Scientist: The surface this nanobody covers is mostly helical, with aromatic, aliphatic and charged side chains. It belongs to an AlpA family transcriptional regulator from Gammaproteobacteria.

Target: MTHAVAVTHSNGFSCPGNWSTVQQLCRLYQVSRTTWWRWSKAPGFPAPVRFGRAVRWDAAAVEAFLTQREV

Starting nanobody: QVQLQESGGGLEQPGGSLRLSCATSGVTGIILGVGWYRQAPGKQRELVATFDILGGRDYADFVEGRFTISRDNAKNTVYLQMNGLRPEDTAVYYCHAAIFDRRLGRVYNYWGQGTQVTVSS

Structure prediction before any mutation:
Amino acid sequence: MTHAVAVTHSNGFSCPGNWSTVQQLCRLYQVSRTTWWRWSKAPGFPAPVRFGRAVRWDAAAVEAFLTQREV
Amino acid sequence: QVQLQESGGGLEQPGGSLRLSCATSGVTGIILGVGWYRQAPGKQRELVATFDILGGRDYADFVEGRFTISRDNAKNTVYLQMNGLRPEDTAVYYCHAAIFDRRLGRVYNYWGQGTQVTVSS
Repeated sequence: MTHAVAVTHSNGFSCPGNWSTVQQLCRLYQVSRTTWWRWSKAPGFPAPVRFGRAVRWDAAAVEAFLTQREV
Repeated sequence: QVQLQESGGGLEQPGGSLRLSCATSGVTGIILGVGWYRQAPGKQRELVATFDILGGRDYADFVEGRFTISRDNAKNTVYLQMNGLRPEDTAVYYCHAAIFDRRLGRVYNYWGQGTQVTVSS
């Protein structure tokens, strides 16, 4: 189920709750764009959602996925 | 609190081998990656090798295939196997971890105290 409409950055605020850009997530986890793409291809990694030309990631789903991989 | 403890350093001859260990404890966040850095006298700390949460490994060019980073999850320990040692590998080696704190929503970087590696004939 997609979260609410991604009225996302209309006034310059980050909306980290439901939907995040790849740039926001790379900054959050301190990883390069190349590392992010490598992670995103891992089996079970949350797929992005598209809203027109915008691509967004469910930040909570990403965190949950990474939590399951912790040592 | 997070603690990183390095061991396994020492004196070795050129062409020799050493295995560095880094034991981790006190981690409550998500370890996004671990790595080894080194610092020779009068030089800046430089990356040697990294191992990320999804198994990606990266090495500095000067490693030239001689070092291997690995992890034993059962022992919460990260290793650096150093083969083909050269005098220019002489440095203090530091363990590093990047840990995401879920409560604060940010990544923190942690460092060990370092272990000396000396390569000389």

Colleague: All structures and binding outcomes here are computer predictions, not measurements. Numbering runs sequentially along each chain, without an antibody scheme. Every swap is in the binder, and each candidate is built on the running best and compared with it.

Scientist: What happens with D52->S in CDR2 and V107->H in CDR3?

Colleague: That candidate ranks worse. D52 forms a salt bridge with target R38 and a hydrogen bond to W39, while V107 rests against target Y29 and Q30. Losing the charge or the nonpolar contact could matter, but the new pose is too uncertain to say.

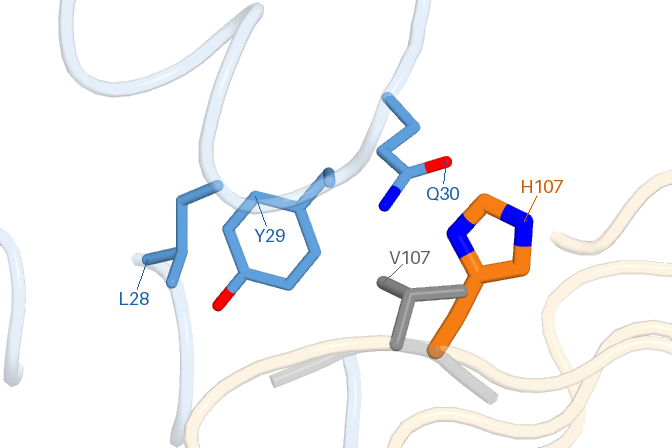
V107->H near target L28, Y29 and Q30, with the old side chain gray, the new one orange and target residues blue. The close-ups each come from a single predicted structure, whose polar contacts are dashed; the text goes by what most predictions agree on, which may be fewer bonds.

Scientist: And L54->P in CDR2, with N109->I in CDR3?

Colleague: Computed binding goes down. L54 lies against target W39, F65 and R69, whereas N109 only grazes Q30. Proline could shorten that reach and constrain the loop, though no reliable pose emerges.

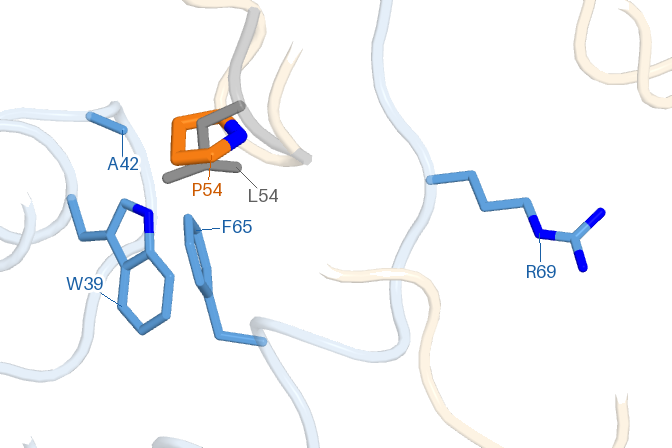
L54->P near target W39, F65 and R69.

Scientist: How about I30->L and L32->Y in CDR1?

Colleague: The pair ranks far worse. I30 contacts target L66 and T67, and L32 contacts Y29. Tyrosine may be too bulky here, but the candidate cannot be placed with confidence.

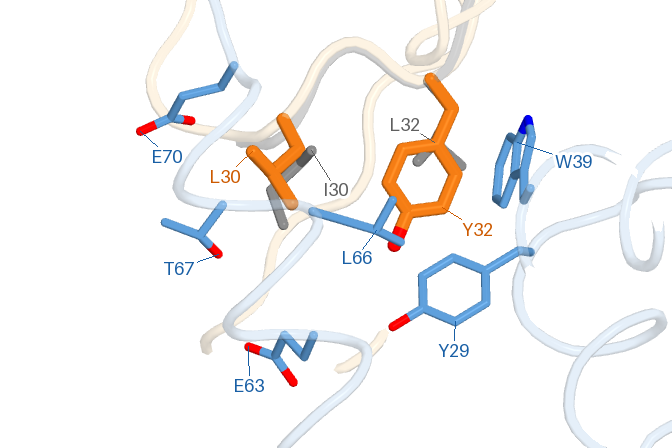
L32->Y and I30->L, overlaid on the earlier pose, near target Y29, W39, L66 and T67.

Scientist: What about L32->I, with G105->R in CDR3?

Colleague: This is computed to be favorable, and becomes the running best. Isoleucine, branched closer to the backbone, keeps target Y29 and adds W39. Where glycine brushed target L28, arginine forms a salt bridge with E63. Either gain could be responsible.

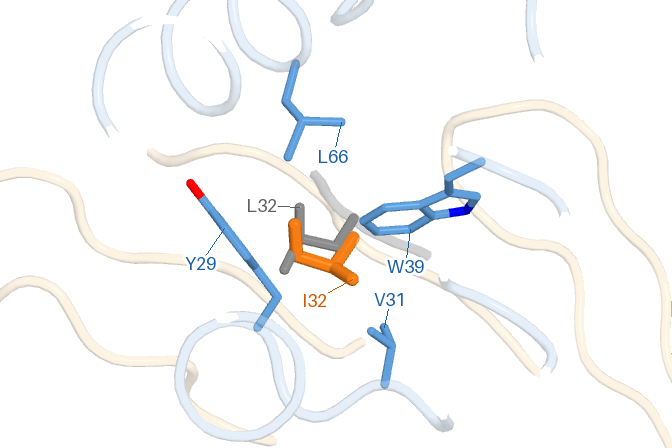
L32->I near target Y29, V31 and W39.

Scientist: Suppose we take I30->L with I31->L, its CDR1 neighbor?

Colleague: The candidate ranks better, so both swaps carry forward. L30 retains target L66 and T67 and adds E70. Position 31, previously without a stable contact, makes a backbone hydrogen bond to E70. Binder L54 gains target L66, while binder I53 loses R69. Since L30 is tolerated here, Y32 looks the likelier cause of the earlier drop.

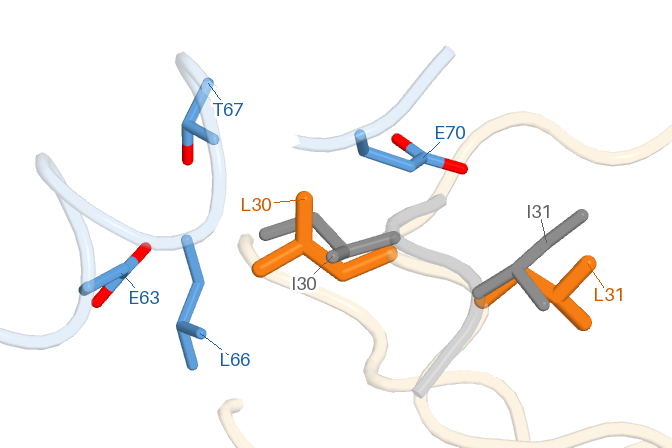
I30->L and I31->L near target L66, T67 and E70.

Scientist: What do A98->S and N109->H do in CDR3?

Colleague: They are expected to help, and both join the running best. Position 98 has no lasting target contact either way, and histidine merely skims target Q30, to which N109 was hydrogen bonding. The contacts don't explain the gain.

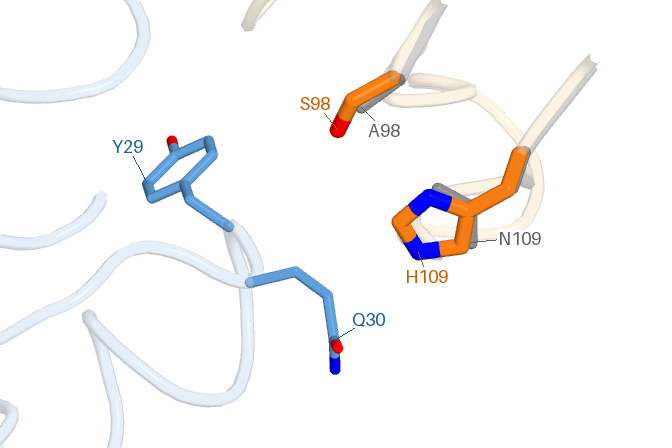
N109->H and A98->S near target Y29 and Q30.

Scientist: And L54->E with H109->N?

Colleague: Computed binding goes down sharply. E54 stays against target W39 and F65 and forms a salt bridge with R69, but loses L66. N109 regains its hydrogen bond to Q30, while binder D52 loses hold of target W39. A charge probably suits this hydrophobic patch poorly, although reverting position 109 may contribute.

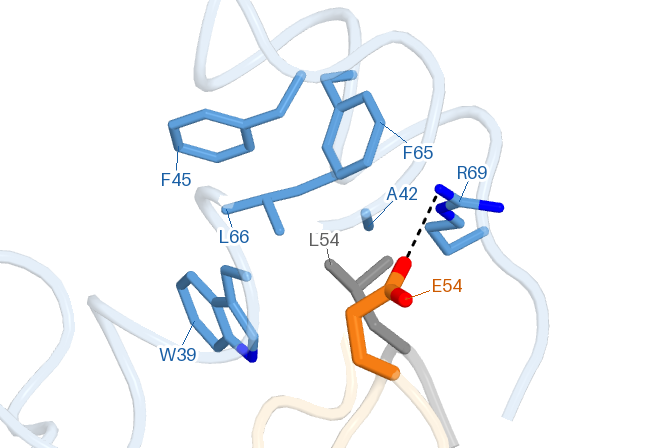
L54->E near target W39, F65, L66 and R69.

Scientist: How do D101->N and L104->R fare in CDR3?

Colleague: The ranking is essentially unchanged, so neither is kept. Both positions lack persistent target contacts before and after, which may be why the added positive charge matters little. Binder R102 gains a hydrogen bond to target T67 without evident benefit.

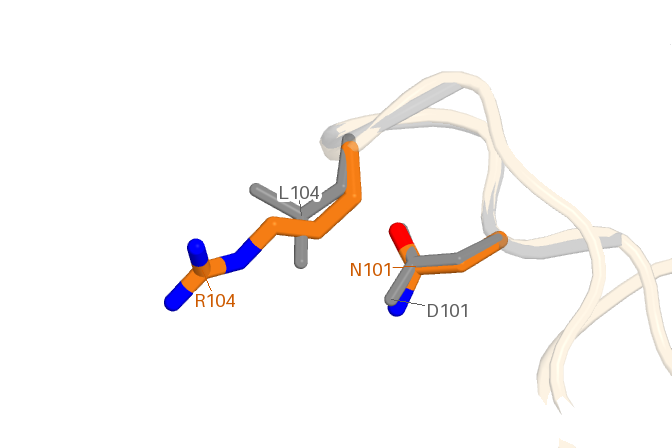
D101->N and L104->R, with no target residue close enough to draw.

Scientist: What about D52->M and D58->Y, both in CDR2?

Colleague: They are expected to hurt. Each aspartate gives up a salt bridge with target R38. M52 also loses W39 and only brushes its surroundings, while Y58 lies against R38 and hydrogen bonds to it. The backbone at binder I53 and L54 bonds to R38 too, but binder I32 loses Y29. Neutral partners seem a poor substitute for acids here.

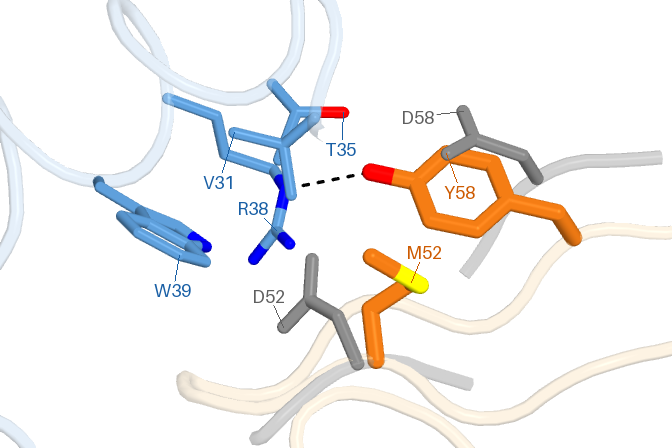
D52->M and D58->Y near target T35, R38 and W39.

Scientist: And V27->M with I32->V in CDR1?

Colleague: That is computed to be unfavorable. Neither residue at 27 engages the target steadily. Valine, a carbon shorter than isoleucine, keeps target W39 but loses Y29, suggesting it cannot span the gap between the rings.

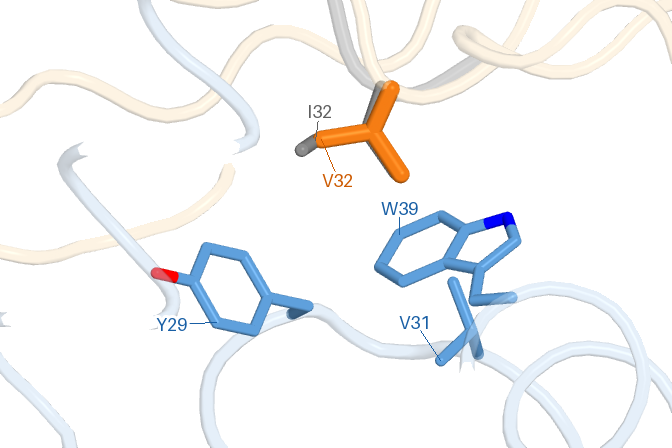
I32->V near target Y29, V31 and W39.

Scientist: What follows from D52->F, with R102->N in CDR3?

Colleague: The candidate ranks far worse. F52 settles against target V31 and T35, abandoning R38 and W39. R102 had a salt bridge with target E63 and contact with T67, but the shorter, neutral asparagine hardly reaches E63. Binder L30 loses T67 as well. Either lost charge pairing could drive the drop.

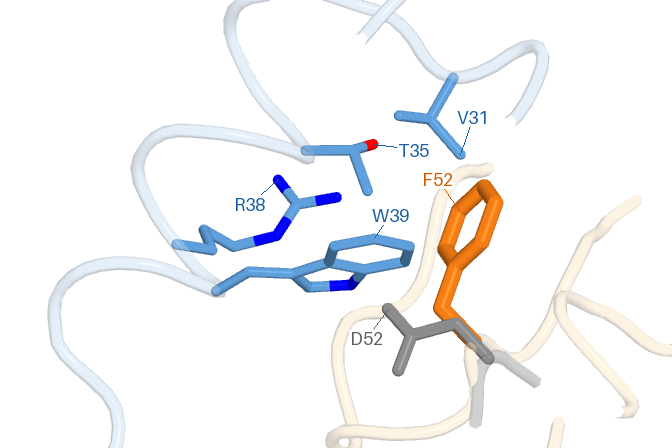
D52->F near target V31, T35, R38 and W39.

Scientist: How about G29->D and L30->I in CDR1?

Colleague: Computed binding stays about level, and the running best stands. D29 grazes target E70, where glycine had no stable contact. I30 keeps L66 and T67 and adds a backbone hydrogen bond to E70. Binder R102 gains packing against E63, while L54 loses L66. Either branched side chain seems acceptable at 30.

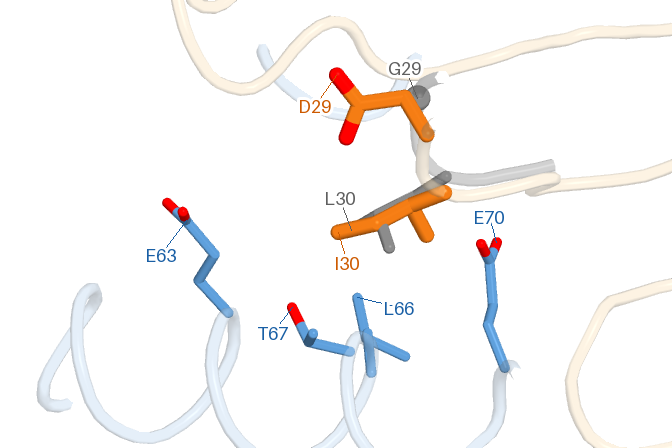
L30->I and G29->D near target L66, T67 and E70.

Scientist: And G29->R with R102->K?

Colleague: These are expected to hurt. R29 makes only glancing contact with target E70. K102 still touches E63 and hydrogen bonds to T67, but the salt bridge disappears. Arginine's longer, forked end may suit E63 better, though the swaps aren't separated.

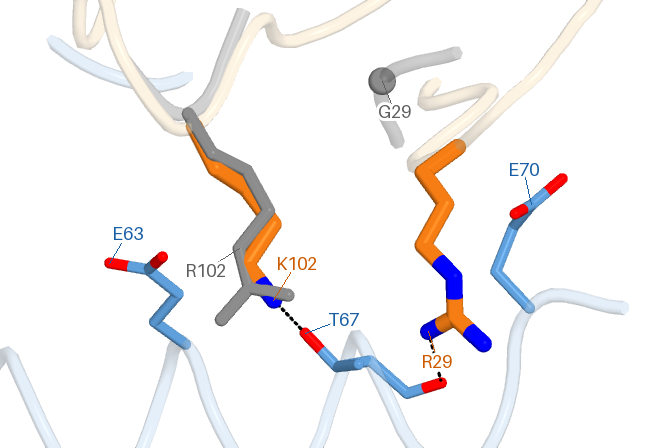
R102->K and G29->R near target E63, T67 and E70.

Scientist: What of D52->L and I53->N in CDR2?

Colleague: Computed binding goes down. L52 trades target R38 and W39 for T35. N53 makes a backbone hydrogen bond to W39, but gives up isoleucine's packing against W39 and L66. Binder L30 also loses T67. The chemistry seems reversed, nonpolar where an acid fits and polar against a hydrophobic patch.

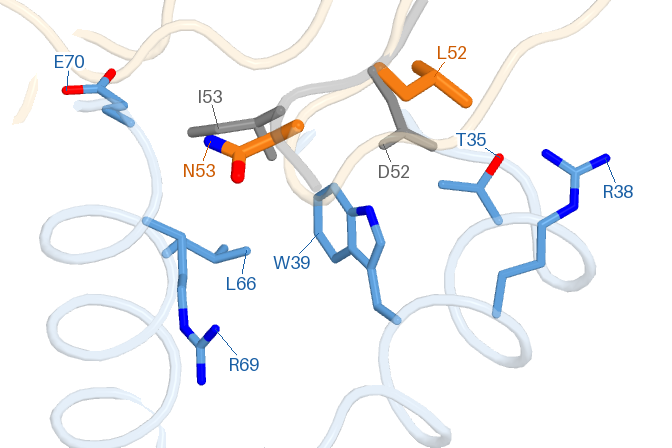
I53->N and D52->L near target T35, R38, W39 and L66.

Scientist: How do I32->L and D58->E compare?

Colleague: Together they rank worse. L32 keeps target Y29 but loses W39. E58 retains the charge, yet only skims T35 and R38, without the salt bridge. Shape and length appear to matter even in conservative swaps.

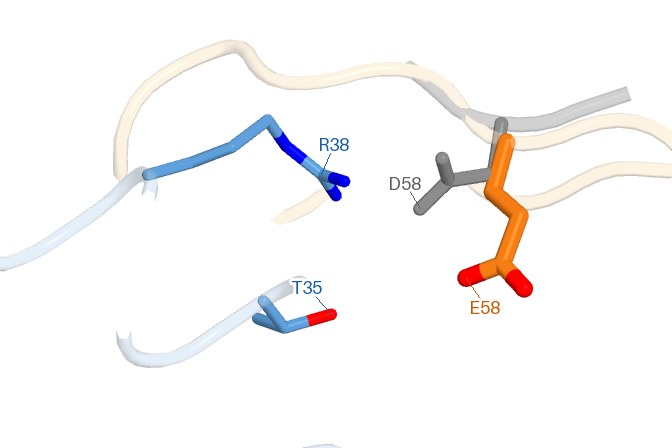
D58->E near target T35 and R38.

Scientist: And L30->G with D58->N?

Colleague: That is computed to be strongly unfavorable. Without a side chain, G30 loses target L66 and scarcely meets T67. Neutral N58 loses R38 and finds no stable partner. Binder L54 also loses L66, while F100 gains E63. Lost packing and lost charge may both contribute.

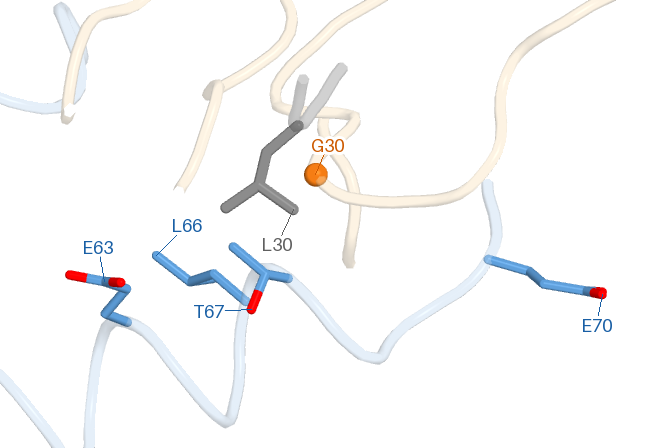
L30->G near target L66, T67 and E70.

Scientist: Which design comes out best overall?

Colleague: The one carrying I30->L, I31->L, L32->I, A98->S, G105->R and N109->H. It ranks far better than the start, with a moderately confident predicted interface.

Final nanobody: QVQLQESGGGLEQPGGSLRLSCATSGVTGLLIGVGWYRQAPGKQRELVATFDILGGRDYADFVEGRFTISRDNAKNTVYLQMNGLRPEDTAVYYCHASIFDRRLRRVYHYWGQGTQVTVSS

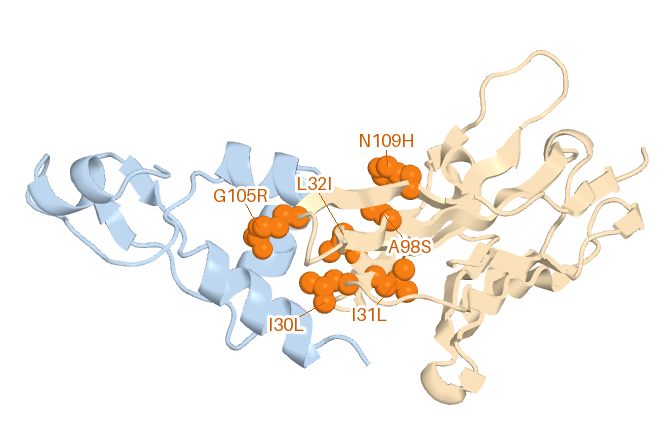
The final complex, with the target pale blue, the binder pale orange and side chains that differ from the start as orange spheres.

Scientist: So what does this target want from a binder?

Colleague: The predictions favor hydrophobic packing flanked by matched charges. Use leucine or isoleucine at binder position 30 against target L66 and T67, and isoleucine at 32 to span Y29 and W39. Keep binder I53 and L54 on the patch around target W39 and L66, and binder F100 and V107 beside target Y29.

For the charges, they favor aspartates at binder 52 and 58 facing target R38, with D52 also bonding to W39, and arginines at 102 and 105 facing target E63. Binder L31, S98 and H109 belong to favored candidates, but their individual roles are unclear.

They argue against replacing those aspartates or R102, even with the like-charged E58 or K102. They also disfavor glycine at 30, tyrosine, valine or leucine at 32, asparagine at 53, and proline or glutamate at 54. Because the swaps come in pairs, each single-position preference remains an inference.